# Nanobody recognition of a DUF4180 domain-containing protein

The target is a DUF4180 domain-containing protein from Adhaeribacter.

Target sequence: MLVFIYAELQPDSAYTYQKPILTKIKSSFPKVNSLDVDAYSEEFLVSQACQLIEQADRCGIYFNSPDPEISLGSTIRLVEVLIRRQQKNLVILNGEHQRLERLFSNRAQLTFFKNPGEQLLFQYLKDLYS

Starting nanobody, numbered sequentially rather than by an antibody scheme: QVQLQESGGGLVQAGGSLRLSCAASGTTIRNNMLGWYRQAPGKEREFVATISYNGWPVYADSVKGRFTISRDNAKNTVYLQMNSLKPEDTAVYYCAVYRYYDGTPAYWGQGTQVTVSS

The predicted pose of the binder on its target:
């Protein structure tokens, strides 16, 4: 199963619901099961995202962080599940986030990088889902 | 100071092979994402290949199956093996090192010319 999770850490995302990169990913990879969550998502939505991650053969996750020190909120559960996976994971951070950078650094089972250009991001996604 | 030195470029006939090397100094590259880019005359610099710190290689569609990126952390060096070269591969090839986990290159080499004749 192919999985993509968009995790929004911005606390007031109600004013900017548009996620152009998620829209492009959905259109480019129509066979990928995708879900978007945020730091304030209810428990069952976060649990659904965690189940997708656990069942995935190939998993990509994209964190959008407006602030290096913003709370992960409920999205910390996604991090916990990702770190335990032995399968290939791609983790992208758009922005800065001190805790996420420490949690994902130096882990052989996942590839983590931040602030890629769209071209580089899509090259990694193409390889991940191929 | 971080310095990157490419080598291995040159003139080769179509169908031939070249191996580019990029030696880094002033830092160790063990924990860095590394890349190769190229720029043909009159065109923008374009992505060719990257390799993550944990060895995951990714290629542009135009080179997939013909080019292989690899790294030797003990020699502080990244390689690009280029097989089945085409005239369209003619460009200046640049080595890139990304700062930590940054998805944007932080350091660039001087470039090495690859010319593929028909």
């Amino acid at each position: 199963m192919l999985v993509f999770i968009y995790a929004e850490l911005q606390p007031d995302s109600a004013y900017t619901y548009q996620k152009p990169i998620l829209t492009k990913i959905k259109s480019s990879f129509p066979k990928v099961n995708s879900l978007d969550v945020d730091a304030y998502s209810e428990e069952f939505l976060v649990s659904q995202a965690c189940q997708l991650i656990e069942q995935a053969d190939r998993c990509g996750i994209y964190f959008n962080s407006p602030d290096p020190e913003i709370s992960l909120g409920s999205t910390i559960r996604l991090v916990e599940v990702l770190i335990r996976r032995q399968q290939k994971n791609l983790v992208i951070l758009n922005g800065e986030h001190q805790r996420l950078e420490r949690l994902f650094s130096n882990r052989a089972q996942l590839t983590f990088f931040k602030n890629p250009g769209e071209q580089l991001l899509f090259q990694y996604l193409k390889d991940l889902y191929s | 100071q971080v310095q990157l030195q490419e080598s291995g470029g040159g003139l080769v006939q179509a169908g031939g092979s070249l191996r580019l090397s990029c030696a880094a100094s002033g830092t160790t590259i063990r924990n860095n994402m590394l890349g190769w880019y190229r720029q043909a005359p009159g065109k923008e610099r374009e992505f060719v290949a990257t390799i993550s710190y944990n060895g995951w290689p990714v290629y542009a569609d135009s080179v997939k199956g013909r080019f292989t990126i690899s790294r030797d952390n003990a020699k502080n060096t990244v390689y690009l093996q280029m097989n089945s070269l085409k005239p369209e591969d003619t460009a200046v090839y640049y080595c890139a090192v990304y700062r930590y986990y940054d998805g944007t290159p932080a350091y660039w080499g001087q470039g090495t010319q690859v010319t593929v004749s028909s």

All structures and binding effects described here come from computation, not measurement.

## Step 1: G103N

In essence, G103N pushes predicted binding sharply downward. In the starting design, G103 of the binder's CDR3 forms a backbone-to-backbone hydrogen bond with target K114. With asparagine, the complex cannot be modelled reliably. Glycine fits tight spaces and adopts backbone angles that other residues resist, and either property may matter here. The starting design remains the current lead.

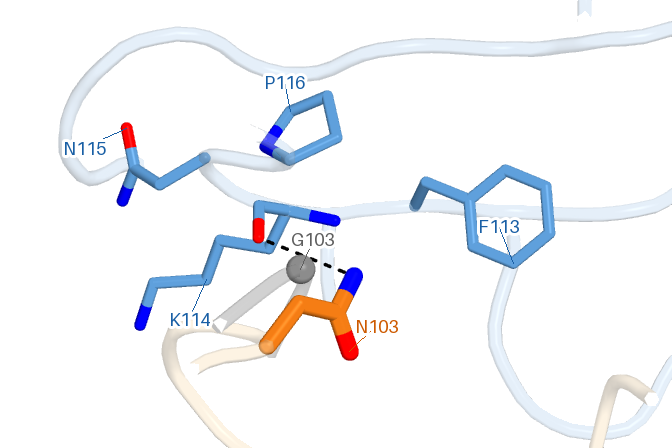
G103N beside target F113, K114, N115 and P116, with the old side chain gray, the new one orange and the target's residues blue. These views use one predicted model apiece and draw its polar contacts as dashes; a bond that most other predictions lack is treated as absent in the text.

## Step 2: Y98R

The Y98R variant is predicted to lose a great deal of affinity. Binder Y98, in CDR3, only grazes target L120, yet arginine leaves no dependable binding arrangement. So light a contact does not explain the loss. A charge may be unwelcome beside the leucine, or the ring may support the binder's own loop. Y98 stays.

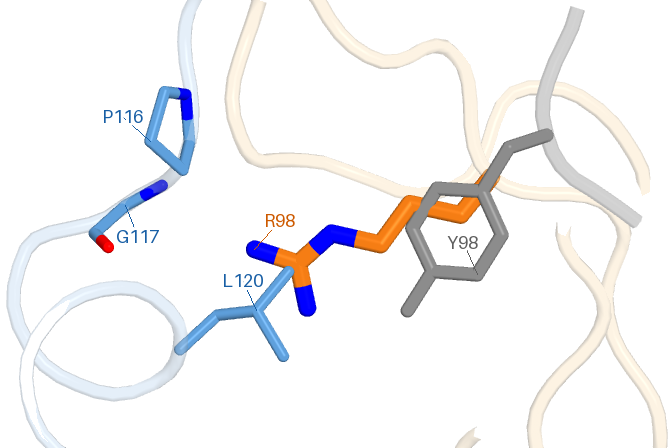
Y98R laid onto the earlier design's pose, near target P116, G117 and L120.

## Step 3: G103E

For G103E, the computed direction of binding is steeply downward. Glutamate replaces the glycine that pairs with the backbone of target K114, and again no trustworthy complex emerges. Since neutral and acidic replacements fare alike, the likelier problem is having a side chain here at all. The glycine is kept.

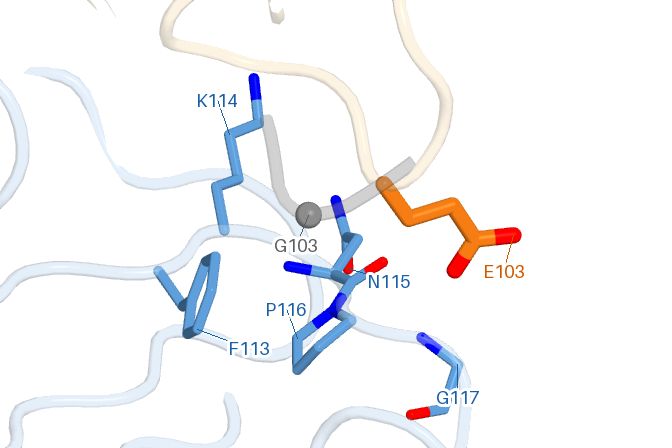
G103E with target F113, K114, N115, P116 and G117.

## Step 4: Y59S

With Y59S, binding to the target rises, according to the model. This CDR2 position lies at the edge of the interface, where tyrosine and serine both merely brush target Q123. The contacts offer no explanation for the gain, which might arise within the binder itself. The Y59S variant becomes the current lead.

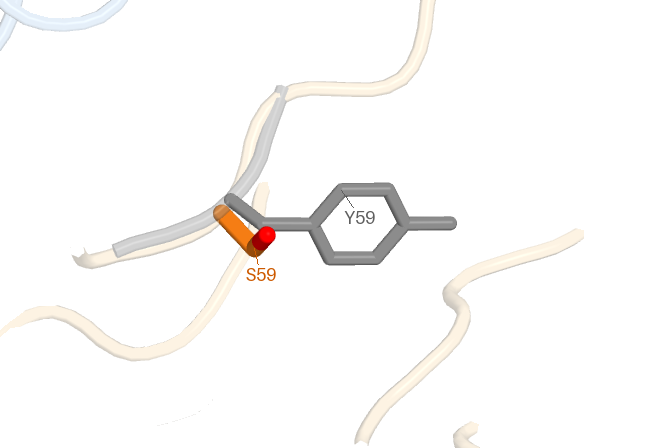
Y59S, with no target residue near enough to be drawn.

## Step 5: D102E

D102E is likely an improvement in predicted binding. The CDR3 aspartate makes only glancing contact with target K114 and N115. Glutamate, one methylene longer, lies against K114 and forms a salt bridge with it, a plausible source of the gain. There are possible costs: its charge approaches that of target E96, and binder T104 loses its hydrogen bond to the backbone of target N115. The change is carried forward.

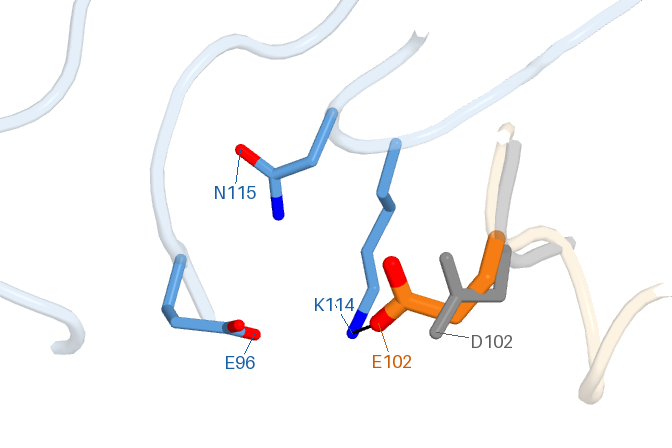
D102E among target E96, K114 and N115.

## Step 6: E102S

On balance, E102S moves predicted binding neither way. Serine gives up the salt bridge and packing with target K114 but hydrogen-bonds to that residue's backbone. The like-charge approach to target E96 disappears, and binder T104 regains its bond to the target N115 backbone. These effects may cancel, which suggests that the salt bridge is dispensable. The current lead keeps E102.

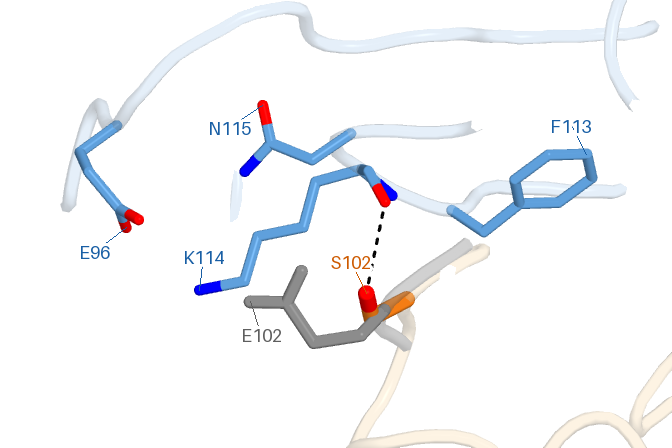
E102S with target E96, F113, K114 and N115.

## Step 7: N31Y

The N31Y variant keeps about the same predicted affinity. Asparagine at this CDR1 position skims target N106, and tyrosine does no more. The larger ring apparently finds no surface to bury against, and the change is not adopted.

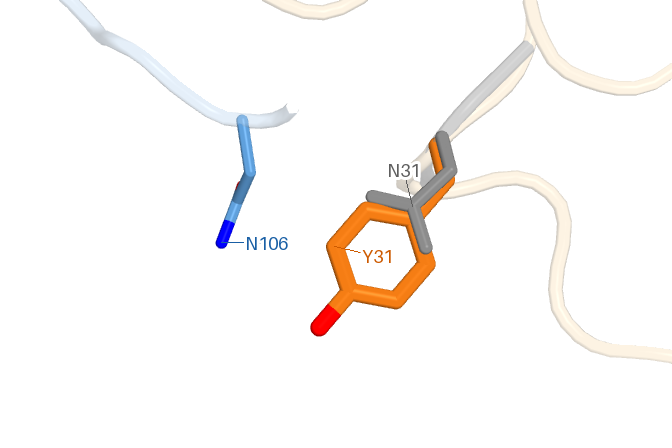
N31Y near target N106.

## Step 8: T50V

For T50V, the computed trend in binding is upward. In the current lead, T50 of CDR2 rests against L120 and Y124 on a target helix. Valine keeps those contacts with nearly the same shape, but has a methyl group in place of the hydroxyl. A nonpolar group probably suits the leucine and aromatic ring better. Framework residue F47 of the binder also gains contact with target Q119. V50 joins the current lead.

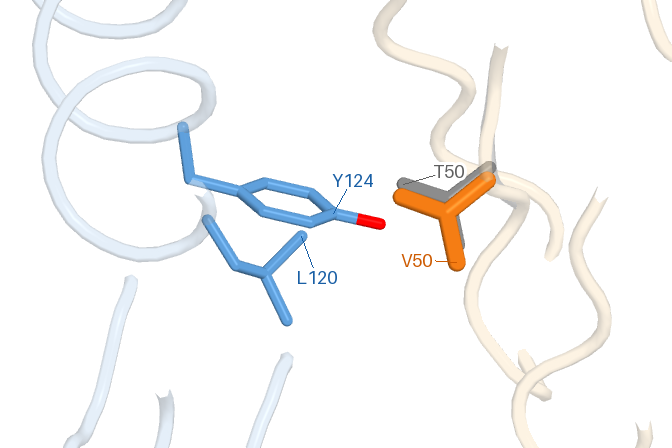
T50V against target L120 and Y124.

## Step 9: S52R

With S52R, modelled binding drops heavily. S52 in CDR2 hydrogen-bonds through its backbone to target Y124, whereas arginine presses against target T111 and Y124 without that bond. Binder Y53 loses its hydrogen bonds to the backbone of target L110 and F112, and binder M33 loses contact with Y124.

New contacts, from binder F47 to target Q119 and from binder Y101 to target E101, do not compensate. The long side chain seems to lever CDR2 away from the target strand. S52 is retained.

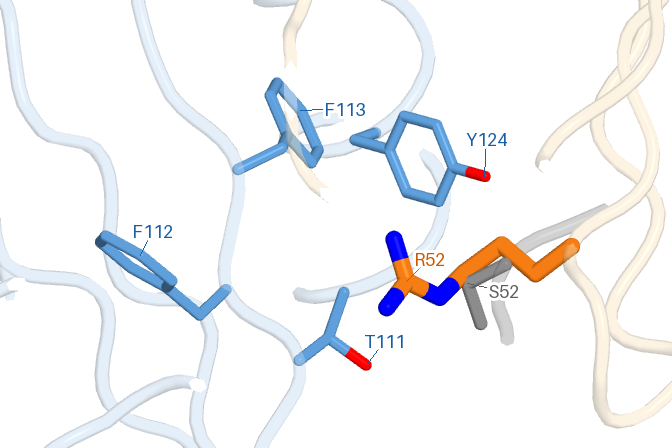
S52R with target T111, F112, F113 and Y124.

## Step 10: W56N and Y101M

Together, W56N and Y101M are likely a major setback for predicted binding. W56 in CDR2 spreads across target K88, L90, T111, Y124, D127 and L128, and hydrogen-bonds to D127. Asparagine keeps the packing and backbone bond with Y124 and forms a hydrogen bond to T111, but abandons the rest.

In CDR3, methionine preserves the tyrosine's contacts with target S105, F112 and K114 and reaches target E101, but loses the hydrogen bonds to target N106. Binder Y53 now touches N106. Both changes remove plausible sources of binding, so the loss cannot be assigned to either, and neither is kept.

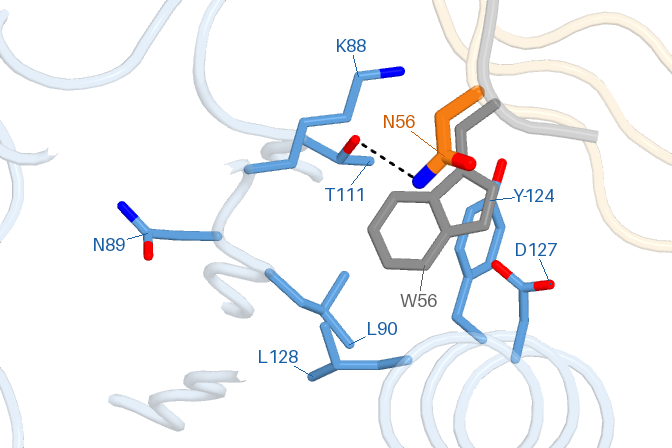
W56N amid target K88, L90, T111, Y124, D127 and L128.

## Step 11: S52A

Essentially, S52A leaves predicted binding where it is. Alanine preserves the hydrogen bond to target Y124, which uses the binder's backbone and needs no serine hydroxyl. Taken with the arginine result, this suggests that small size is what matters at position 52. The current lead retains serine.

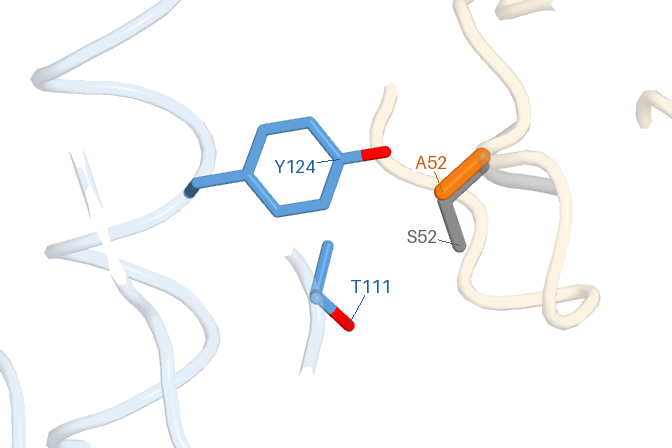
S52A beside target T111 and Y124.

## Step 12: V50Y

The V50Y variant roughly holds its computed affinity. Tyrosine keeps valine's contacts with target L120 and Y124, extends to Q123 and hydrogen-bonds to Q119. Meanwhile, binder M33 shifts from target Y124 to L120, and binder W56 no longer lies against target D127. The site accepts a large ring, but the adjustments around it may offset the added contacts. V50 stays.

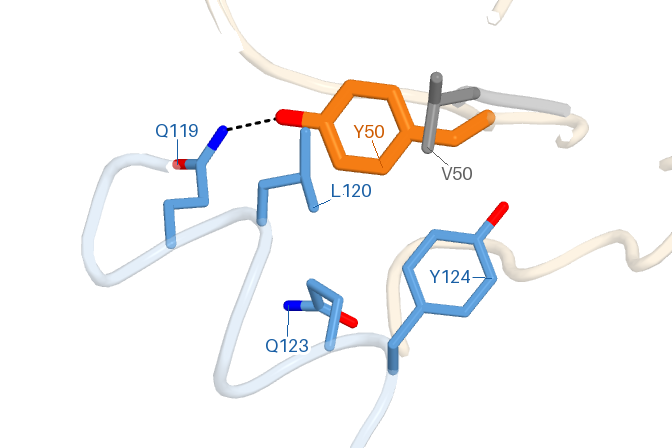
V50Y alongside target Q119, L120, Q123 and Y124.

## Step 13: V50L and S59F

For V50L with S59F, the predicted direction is strongly downward. Leucine meets target L120 and Y124 as valine does, and phenylalanine, like serine, scarcely reaches target Q123. Elsewhere, packing is lost between binder F47 and target Q119, and between binder W56 and target D127.

These modest differences do not explain so large a fall. An aromatic ring at position 59 may be unfavorable, as step 4 suggests, but this pair does not separate the two effects. Both changes are dropped.

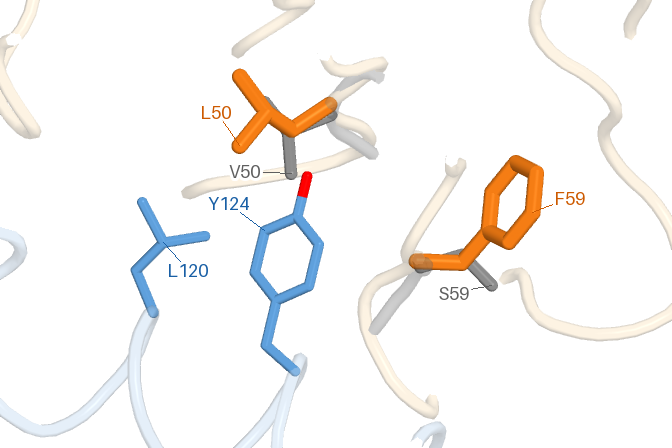
V50L and S59F, with target L120 and Y124.

## Step 14: M33L and R99G

With M33L and R99G together, binding rises in the model. In CDR1, methionine touches target F113 and Y124, while leucine touches only F113. In CDR3, neither arginine nor glycine at position 99 holds a lasting contact with the target. Binder N54 gains packing against target T111.

Leucine's lower flexibility or glycine's backbone freedom could help the loops settle, but the contacts do not establish the cause, and neither change is tested alone. Both enter the current lead.

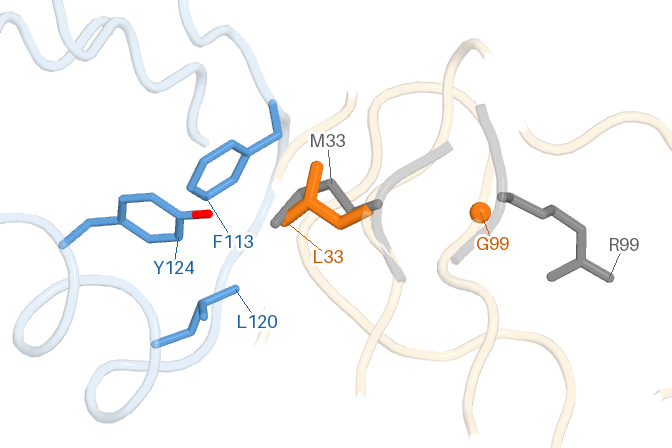
M33L and R99G, with target F113, L120 and Y124.

## Step 15: W56Y and G103Q

The combination of W56Y and G103Q is likely a severe setback, as computed. No reliable complex is found to replace one in which binder W56 covers target L90, T111, Y124 and L128 and binder G103 pairs with target K114. The earlier results at position 103 suggest that losing glycine could be enough, so this step says little about tyrosine at 56. The current lead is unchanged.

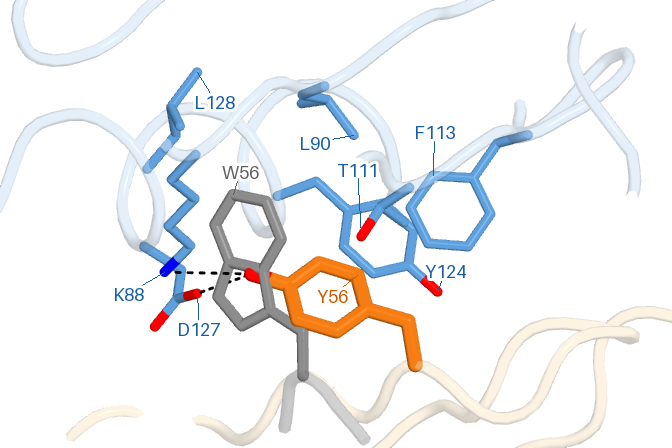
W56Y with target K88, L90, T111, F113, Y124, D127 and L128.

## Step 16: N54Q

Overall, N54Q pushes predicted binding down. N54 in CDR2 hydrogen-bonds to target T111 and to the backbone of A108 and L110, while nestling against A108 and T111. Glutamine exchanges the A108 backbone bond for one to R107 and loses the T111 packing, although binder Y101 gains a hydrogen bond to target N106. With the same amide on both residues, the shorter reach of asparagine probably fits better. N54 is kept.

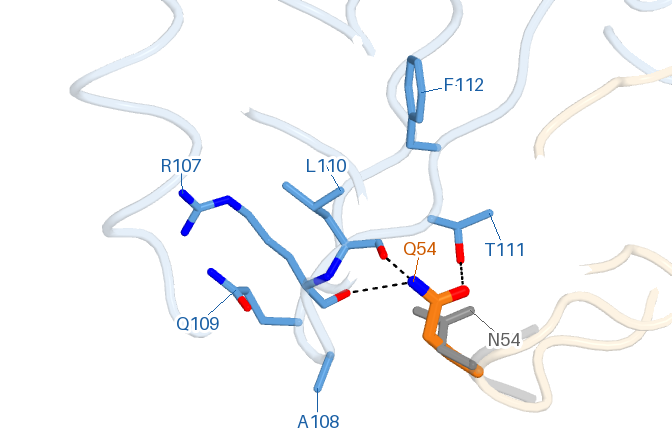
N54Q beside target R107, A108, L110 and T111.

## Step 17: E102D

The E102D variant keeps much the same predicted affinity. Aspartate only brushes target F113, K114 and N115, giving up the salt bridge. It also avoids target E96, and binder T104 recovers its bond to the target N115 backbone. This reverses step 5 without a matching loss, so glutamate's advantage is uncertain and may depend on the surrounding sequence. E102 remains.

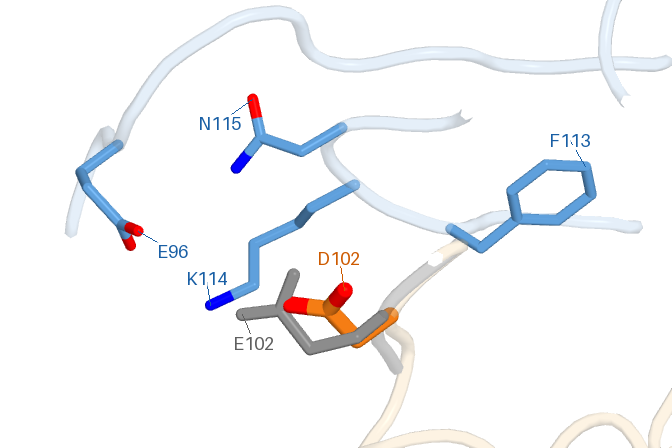
E102D with target E96, F113, K114 and N115.

## The final design

The best design comes from step 14 and carries M33L, T50V, Y59S, R99G and D102E. It is predicted to bind far better than the starting nanobody, with a confidently modelled interface.

Final sequence: QVQLQESGGGLVQAGGSLRLSCAASGTTIRNNLLGWYRQAPGKEREFVAVISYNGWPVSADSVKGRFTISRDNAKNTVYLQMNSLKPEDTAVYYCAVYGYYEGTPAYWGQGTQVTVSS

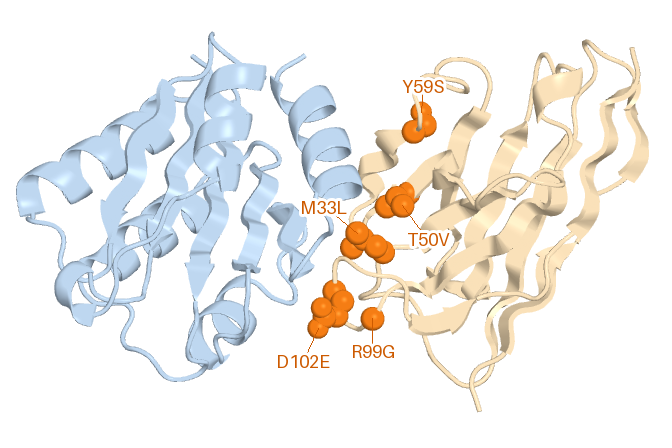
The whole final complex, with the target pale blue, the binder pale orange and the side chains that differ from the start as orange spheres.

## What this target wants from a binder

The predictions favor a binder that combines nonpolar packing on the target's L120–L128 helical face with hydrogen bonds along the backbone from N106 to K114.

On the helix, binder V50, W56, V58 and Y98 provide much of the cover, with F47 against target Q123 and D61 forming a salt bridge to target K126. Position 50 favors valine over threonine and tolerates tyrosine. The broad ring of W56 appears worth keeping, although it is never changed alone.

Along the target's strand and adjoining loop, binder Y53, N54 and Y101 supply hydrogen bonds, and L33 rests against target F113. The models favor a short amide at binder position 54, a small residue at 52 and glycine at 103. Position 102 accepts glutamate, serine or aspartate, depending on context, and peripheral position 59 does better with serine than tyrosine.

The predictions argue against a side chain at binder position 103, arginine at 52 or 98, and a longer amide at 54. Added contacts bring no clear computed benefit when they come at the expense of those already in place.